Mutating a nanobody against a Nocardia RelE/ParE family toxin

The target was a type II toxin-antitoxin system RelE/ParE family toxin from Nocardia.

Target sequence: MRDTTAAKLVQFVGRPLDELRDFPAEAKDEAGHHIYLAQLGDTPPGSKAMPDIGRGVREIRIAENDGWFRVLYIAELKGRVWVLHCFQKKSNQIPKTAKDMGIKRYKLAVDEAKEL

Starting nanobody, numbered sequentially along the chain: EVQLQASGGGFVQPGGSLRLSCAASGYTFSTYAMGWFRQAPGKEREFVSAINGPILGTTYYADSVKGRFTISRDNSKNTVYLQMNSLRAEDTATYYCAPGRYVTRKSPGDVFDYWGQGTQVTVSS

Predicted complex (target, then binder):
Amino acid sequence: MRDTTAAKLVQFVGRPLDELRDFPAEAKDEAGHHIYLAQLGDTPPGSKAMPDIGRGVREIRIAENDGWFRVLYIAELKGRVWVLHCFQKKSNQIPKTAKDMGIKRYKLAVDEAKEL
Amino acid sequence: EVQLQASGGGFVQPGGSLRLSCAASGYTFSTYAMGWFRQAPGKEREFVSAINGPILGTTYYADSVKGRFTISRDNSKNTVYLQMNSLRAEDTATYYCAPGRYVTRKSPGDVFDYWGQGTQVTVSS
Repeated sequence: MRDTTAAKLVQFVGRPLDELRDFPAEAKDEAGHHIYLAQLGDTPPGSKAMPDIGRGVREIRIAENDGWFRVLYIAELKGRVWVLHCFQKKSNQIPKTAKDMGIKRYKLAVDEAKEL
Repeated sequence: EVQLQASGGGFVQPGGSLRLSCAASGYTFSTYAMGWFRQAPGKEREFVSAINGPILGTTYYADSVKGRFTISRDNSKNTVYLQMNSLRAEDTATYYCAPGRYVTRKSPGDVFDYWGQGTQVTVSS
């Protein structure tokens, strides 16, 4: 591989890095790969826009092992990717607690970005 | 352009240890996976180990080296390391480092397609 375009920096707002580290190995690998794609400016395959959480928020969607895993992130804010929340879901709809956490951390990310 | 400098090879007896280093330049070290490969005379180059970038830093090992080799990286020095313990004659090879795209558990060696100069490791009585 020759030297190519640098990936955007990634910010973890609150504890989503710990949340990501708690994913099972296969889900963690795939989530990390999708975050890397987002850092390159690509839209991770199968991801979904989440405007109810905030402007520019998307949901990475991973089906691995015996579960469905999700990563909420801001695709672009001040030249960075902002990871908001990583969680496992048990149903077709995003849990209210996960959506509320995403909204809370979106607001924190916007406030942090003002200092950039 | 990316430049890779592998070093730390040498002559060692079976059961011994060596630590390989690979210094990279070219400004994108922290975003790339780094891998180690080896090639013995008359054989094809084979995957040894890889470490992903700083987000997760996950590591991967070929079955033949698991438990004996440990990969690590120091992004402040743009350097990846391979600690090789319990060396065997079959570990004799030229060892190469390489940058790569993101590594997953499926075929971890497939994301590497550029190698620097290698360093010789010789394990013999």

All structures and binding outcomes here were computed, and none was measured in an experiment.

1. The nanobody's Tyr102 to Ile mutant was predicted to bind the target worse than the starting design. Tyr102, in the CDR3 loop, had rested against a target helix at Gly32, His33 and Tyr36. With Ile there, no reliable binding pose emerged. Glycine leaves an open patch on a helix, which a flat ring probably covers better than a branched side chain.

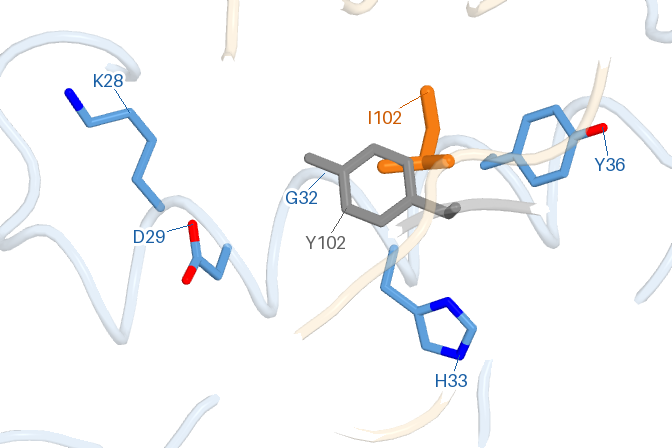
Tyr102 to Ile, with the old side chain in gray, the new one in orange, and target residues including Gly32, His33 and Tyr36 in blue. Here and below, any dashes link polar atoms that lie close in one sampled model; only those that persist from model to model count as bonds in the text.

2. After Thr28 to Met in CDR1, the predicted affinity was lower than that of the starting design. Thr28 had touched the target's Ala6, whereas the mutant could not be placed with confidence. That single small contact offered no clear explanation for the loss.

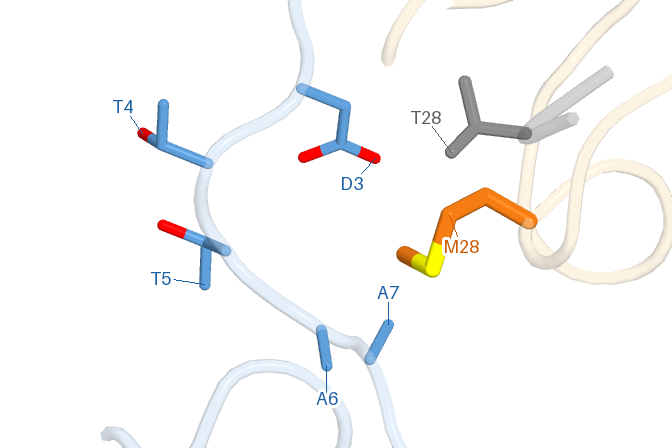
Thr28 to Met, beside the target's Thr4, Thr5, Ala6 and Ala7.

3. When Gly53 to Leu was introduced into the starting design, predicted binding declined sharply. This CDR2 glycine had no consistent target contact, yet replacing it left the pose uncertain. Glycine fits tight spaces and unusual backbone angles, so Leu may have distorted the loop carrying Ile55, which lay against the target's Val10 and Phe12.

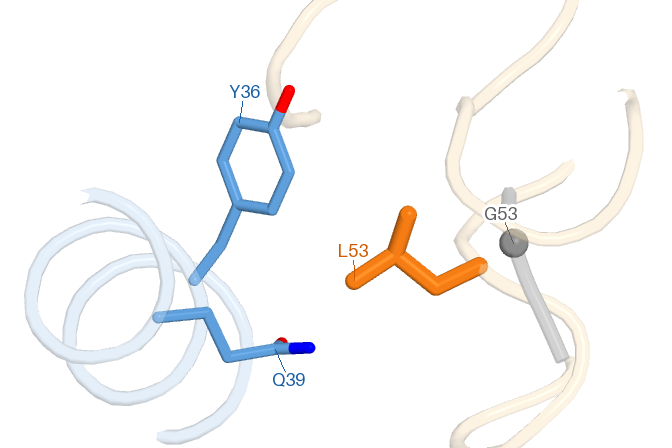
Gly53 to Leu, with the target's Tyr36 and Gln39.

4. The complex with the Tyr102 to Arg mutant was predicted to be less tight than the starting complex. The ring's contacts with target Gly32, His33 and Tyr36 gave way to an unresolved pose. Arg has a flat tip, but its charge and flexibility probably made it a poor substitute for an aromatic ring.

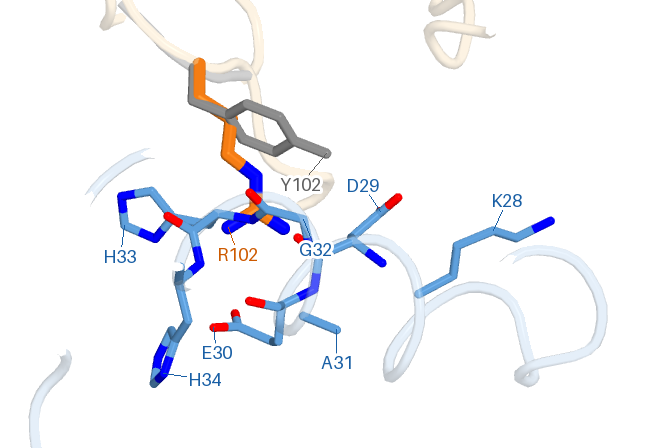
Tyr102 to Arg, overlaid on the earlier pose near the target's Asp29, Gly32 and His33.

5. The Thr58 to Tyr mutant was predicted to bind far worse than the starting design. Thr58, in CDR2, had made no lasting contact with the target, and the mutant had no dependable pose. The contacts did not explain the drop, though a bulky ring could have crowded the loop.

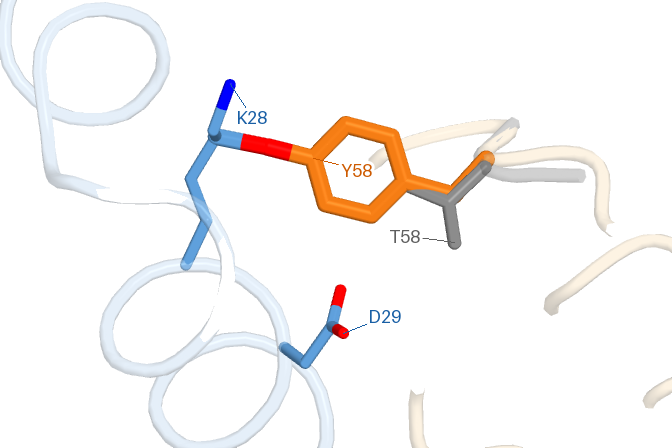
Thr58 to Tyr, with the target's Lys28 and Asp29.

6. After Tyr102 to Ser, the computed affinity was much lower than at the start, and the nanobody's placement became unclear. Ser kept a hydroxyl but gave up the ring that had covered target Gly32, His33 and Tyr36. A small polar group apparently could not replace that surface.

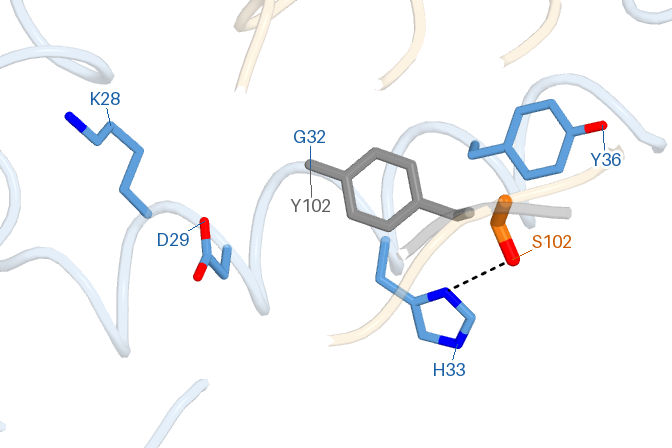
Tyr102 to Ser, facing the target's Gly32, His33 and Tyr36.

7. When Thr31 to Val was introduced into the starting design, predicted binding improved. Thr31, in CDR1, had touched the target's Ala7, and Val kept that contact while also reaching target Tyr36. The nanobody's Tyr32 met Tyr36 too, although its Arg105 lost contact with target Ala25. Val is shaped like Thr with a methyl in place of the hydroxyl, which likely suited these largely nonpolar neighbors. This became the best design so far, and Val31 was carried forward.

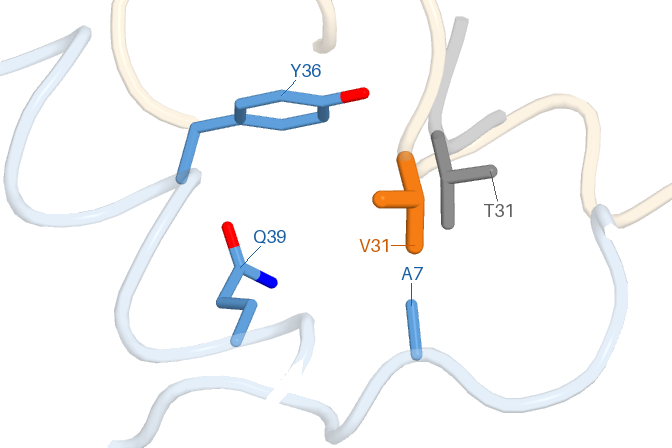
Thr31 to Val, among the target's Ala7, Tyr36 and Gln39.

8. The Tyr102 to Lys mutant was predicted to hold the target far less tightly than the best design so far. Tyr102 had still been lying on target Gly32, His33 and Tyr36, and Lys yielded no trustworthy pose. A slender, charged chain presumably offered little of the broad packing that the ring supplied.

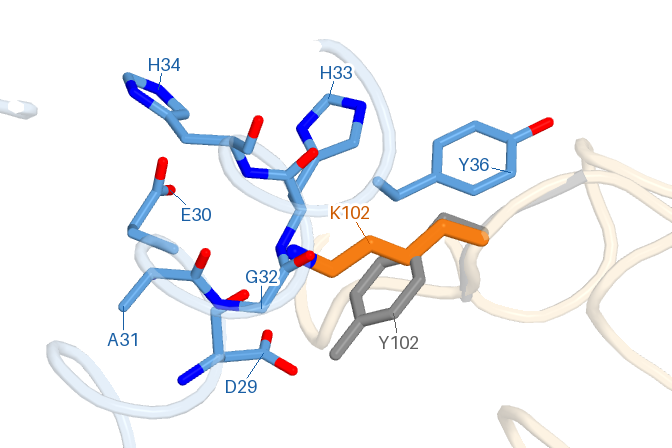
Tyr102 to Lys, overlaid on the earlier pose by the target's Gly32, His33 and Tyr36.

9. The Leu56 to Val mutant was expected to bind much worse than the best design so far. From CDR2, Leu56 had nestled against the target's Leu20 and Lys28, but the Val mutant could not be positioned reliably. Both side chains are hydrophobic, so reach and shape probably mattered: Val is a carbon shorter and branches closer to the backbone.

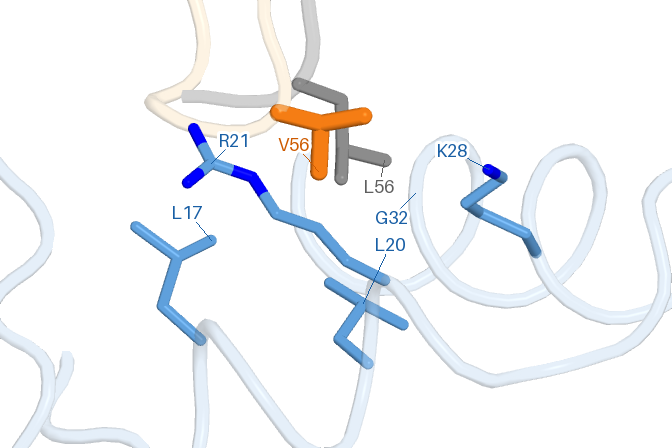
Leu56 to Val, near the target's Leu17, Leu20 and Lys28.

10. After Tyr32 to Leu in CDR1, the modelled affinity was lower than that of the best design so far. Tyr32 had contacted the target's Thr4 and Tyr36, while Leu touched target Met1 instead. The nanobody's Val31 also lost Tyr36, and a new salt bridge from its Arg105 to target Asp29 did not make up the difference. The aromatic ring seemed to help seat CDR1 against Tyr36.

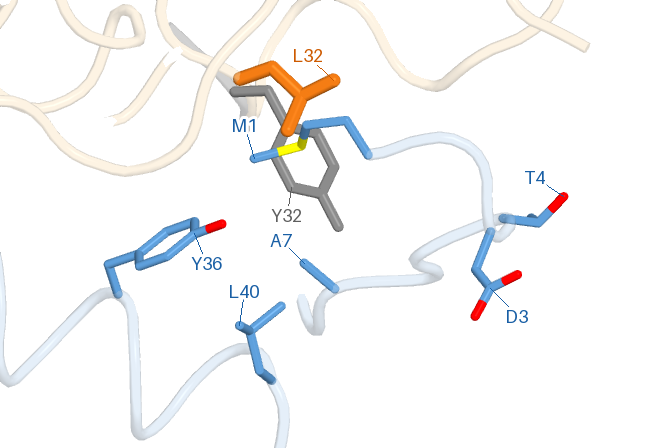
Tyr32 to Leu, with the target's Met1, Thr4 and Tyr36.

11. When Arg105 to Met was introduced into the best design so far, predicted binding declined. This CDR3 arginine had leaned on the target's Asp29 and hydrogen-bonded to it through the nanobody backbone. Met kept the backbone bond and moved its packing to target Glu26. With two acidic residues nearby, losing the positive charge was a plausible cause.

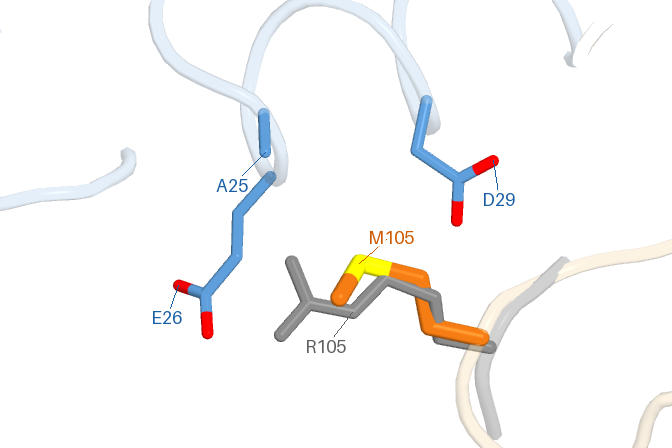
Arg105 to Met, beside the target's Ala25, Glu26 and Asp29.

12. The complex with the Tyr102 to Glu mutant was predicted to be far weaker than that of the best design so far. No convincing pose remained once the ring on target Gly32, His33 and Tyr36 was gone. Besides sacrificing packing, Glu may have been repelled by the target's nearby Asp29.

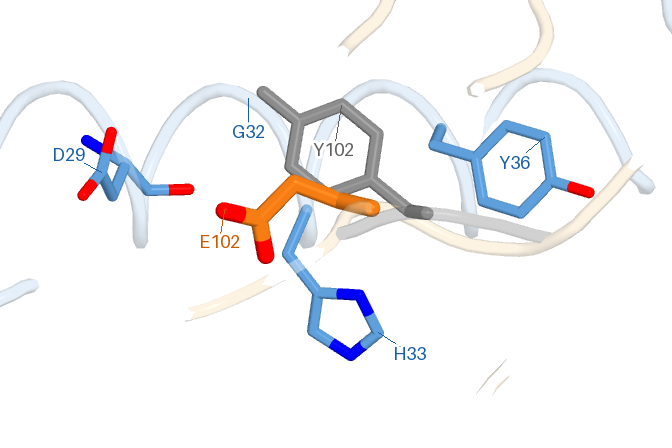
Tyr102 to Glu, with the target's Asp29, Gly32, His33 and Tyr36.

13. The Thr28 to Phe mutant was predicted to bind about as well as the best design so far, and it was not kept. In that design, Thr28 hydrogen-bonded to the backbone of target Thr4, whereas Phe found no regular partner. The bond therefore looked dispensable. Bulk alone also seemed an unlikely reason for the earlier Met result, although that mutant lacked Val31.

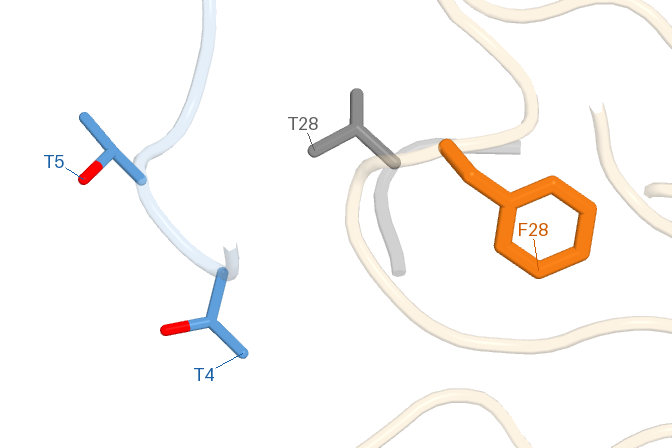
Thr28 to Phe, near the target's Thr4 and Thr5.

14. After Tyr102 to Phe, the predicted affinity was lower than that of the best design so far. Phe preserved the contacts with target Gly32, His33 and Tyr36, and the nanobody's Arg105 even gained a salt bridge to target Asp29. The ring appeared sufficient to hold the pose, with the hydroxyl adding something more. No hydrogen bond from that hydroxyl to the target had been seen, so its contribution went unexplained.

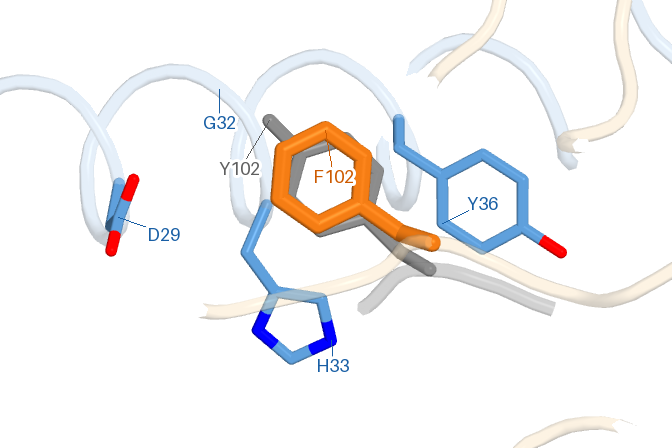
Tyr102 to Phe, alongside the target's Gly32, His33 and Tyr36.

15. When Pro99 to Ile was introduced into the best design so far, predicted binding improved greatly. Pro99, in CDR3, had no persistent target contact, but Ile reached the target's Met1, and the nanobody's Arg105 picked up a contact with target Glu26. Ile offered a natural hydrophobic partner for methionine, and removing proline's backbone constraint may also have let the loop settle. Ile99 joined Val31 in the new best design so far.

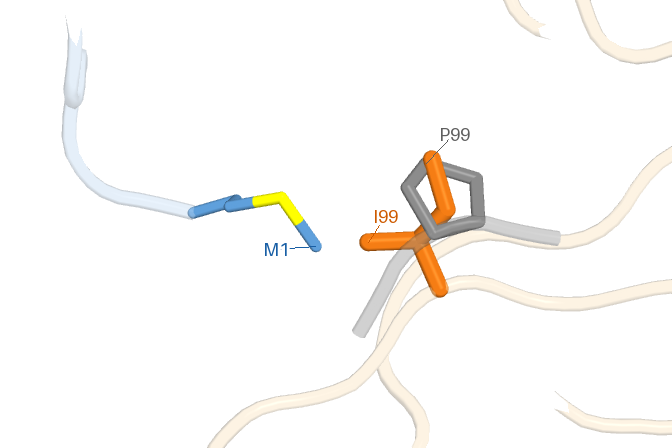
Pro99 to Ile, with the target's Met1.

16. The Tyr102 to Ser mutant, now made with Val31 and Ile99 present, was predicted to bind far less tightly than the best design so far. Where Tyr had spanned target Gly32, His33 and Tyr36, Ser only grazed His33, and the nanobody adopted a different pose. The gains elsewhere had apparently not made the ring optional.

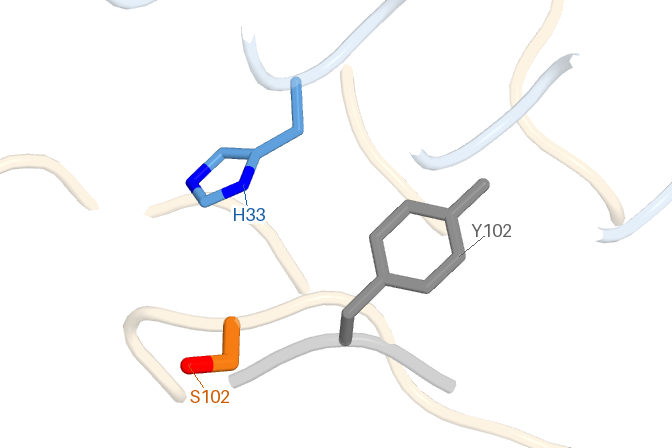
Tyr102 to Ser near the target's His33, with the earlier nanobody overlaid on the mutant's pose.

17. The Thr104 to Lys mutant was predicted to bind far worse than the best design so far. Thr104, in CDR3, had sat against the target's Asp29, but Lys made no stable contact despite its complementary charge. The pose shifted, separating the nanobody's Val31 from target Gln39 and costing its Tyr32 both a contact with target Met1 and a hydrogen bond to the backbone of target Arg2. The long side chain probably did not fit where Thr had.

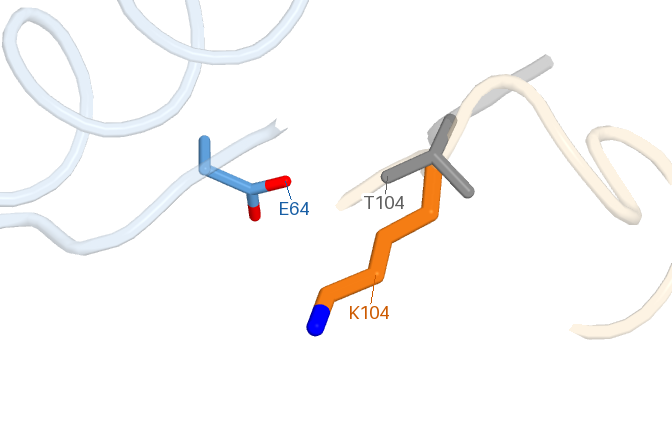
Thr104 to Lys and the target's Glu64, with the earlier nanobody overlaid on the mutant's pose.

The best design overall combined Thr31 to Val with Pro99 to Ile, and it was predicted to bind far better than the starting nanobody.

Final sequence: EVQLQASGGGFVQPGGSLRLSCAASGYTFSVYAMGWFRQAPGKEREFVSAINGPILGTTYYADSVKGRFTISRDNSKNTVYLQMNSLRAEDTATYYCAIGRYVTRKSPGDVFDYWGQGTQVTVSS

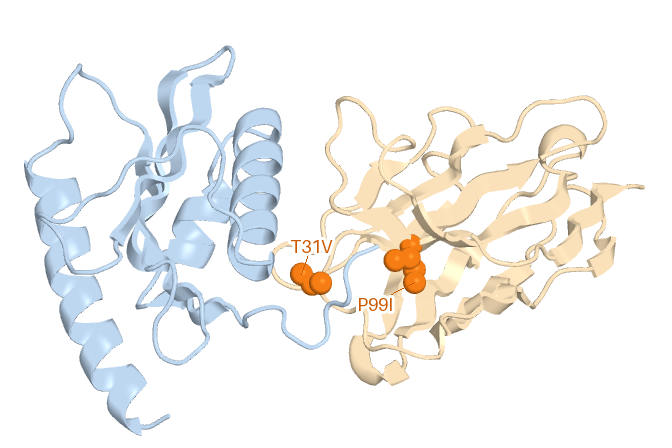
The whole final complex, with the target in pale blue, the nanobody in pale orange, and its Val31 and Ile99 side chains as orange spheres.

For this target, the predictions favored a tyrosine at nanobody position 102, lying across the helix at target Gly32, His33 and Tyr36. Every replacement tried fell short, even Phe. They also favored nonpolar packing around the target's N-terminus and Tyr36, with Val31 on Ala7 and Tyr36, Ile99 on Met1, and the aromatic Tyr32 touching both Met1 and Tyr36.

In CDR2, the preference was for a hydrophobic side chain with the reach of Leu56 against target Leu20 and Lys28. Near the acidic target residues Glu26 and Asp29, it was for a compact Thr104 and a positive Arg105. The nanobody's Ile55 on target Val10 and Phe12, and its Tyr60 hydrogen bond to Asp29, also belonged to the modelled interface but were never varied.

The changes to avoid, by these predictions, were removing the rings at nanobody positions 32 and 102, shortening Leu56, swapping Arg105 for a neutral chain, and adding bulk at Gly53, Thr58 or Thr104, even where a new charge looked like a match for the target.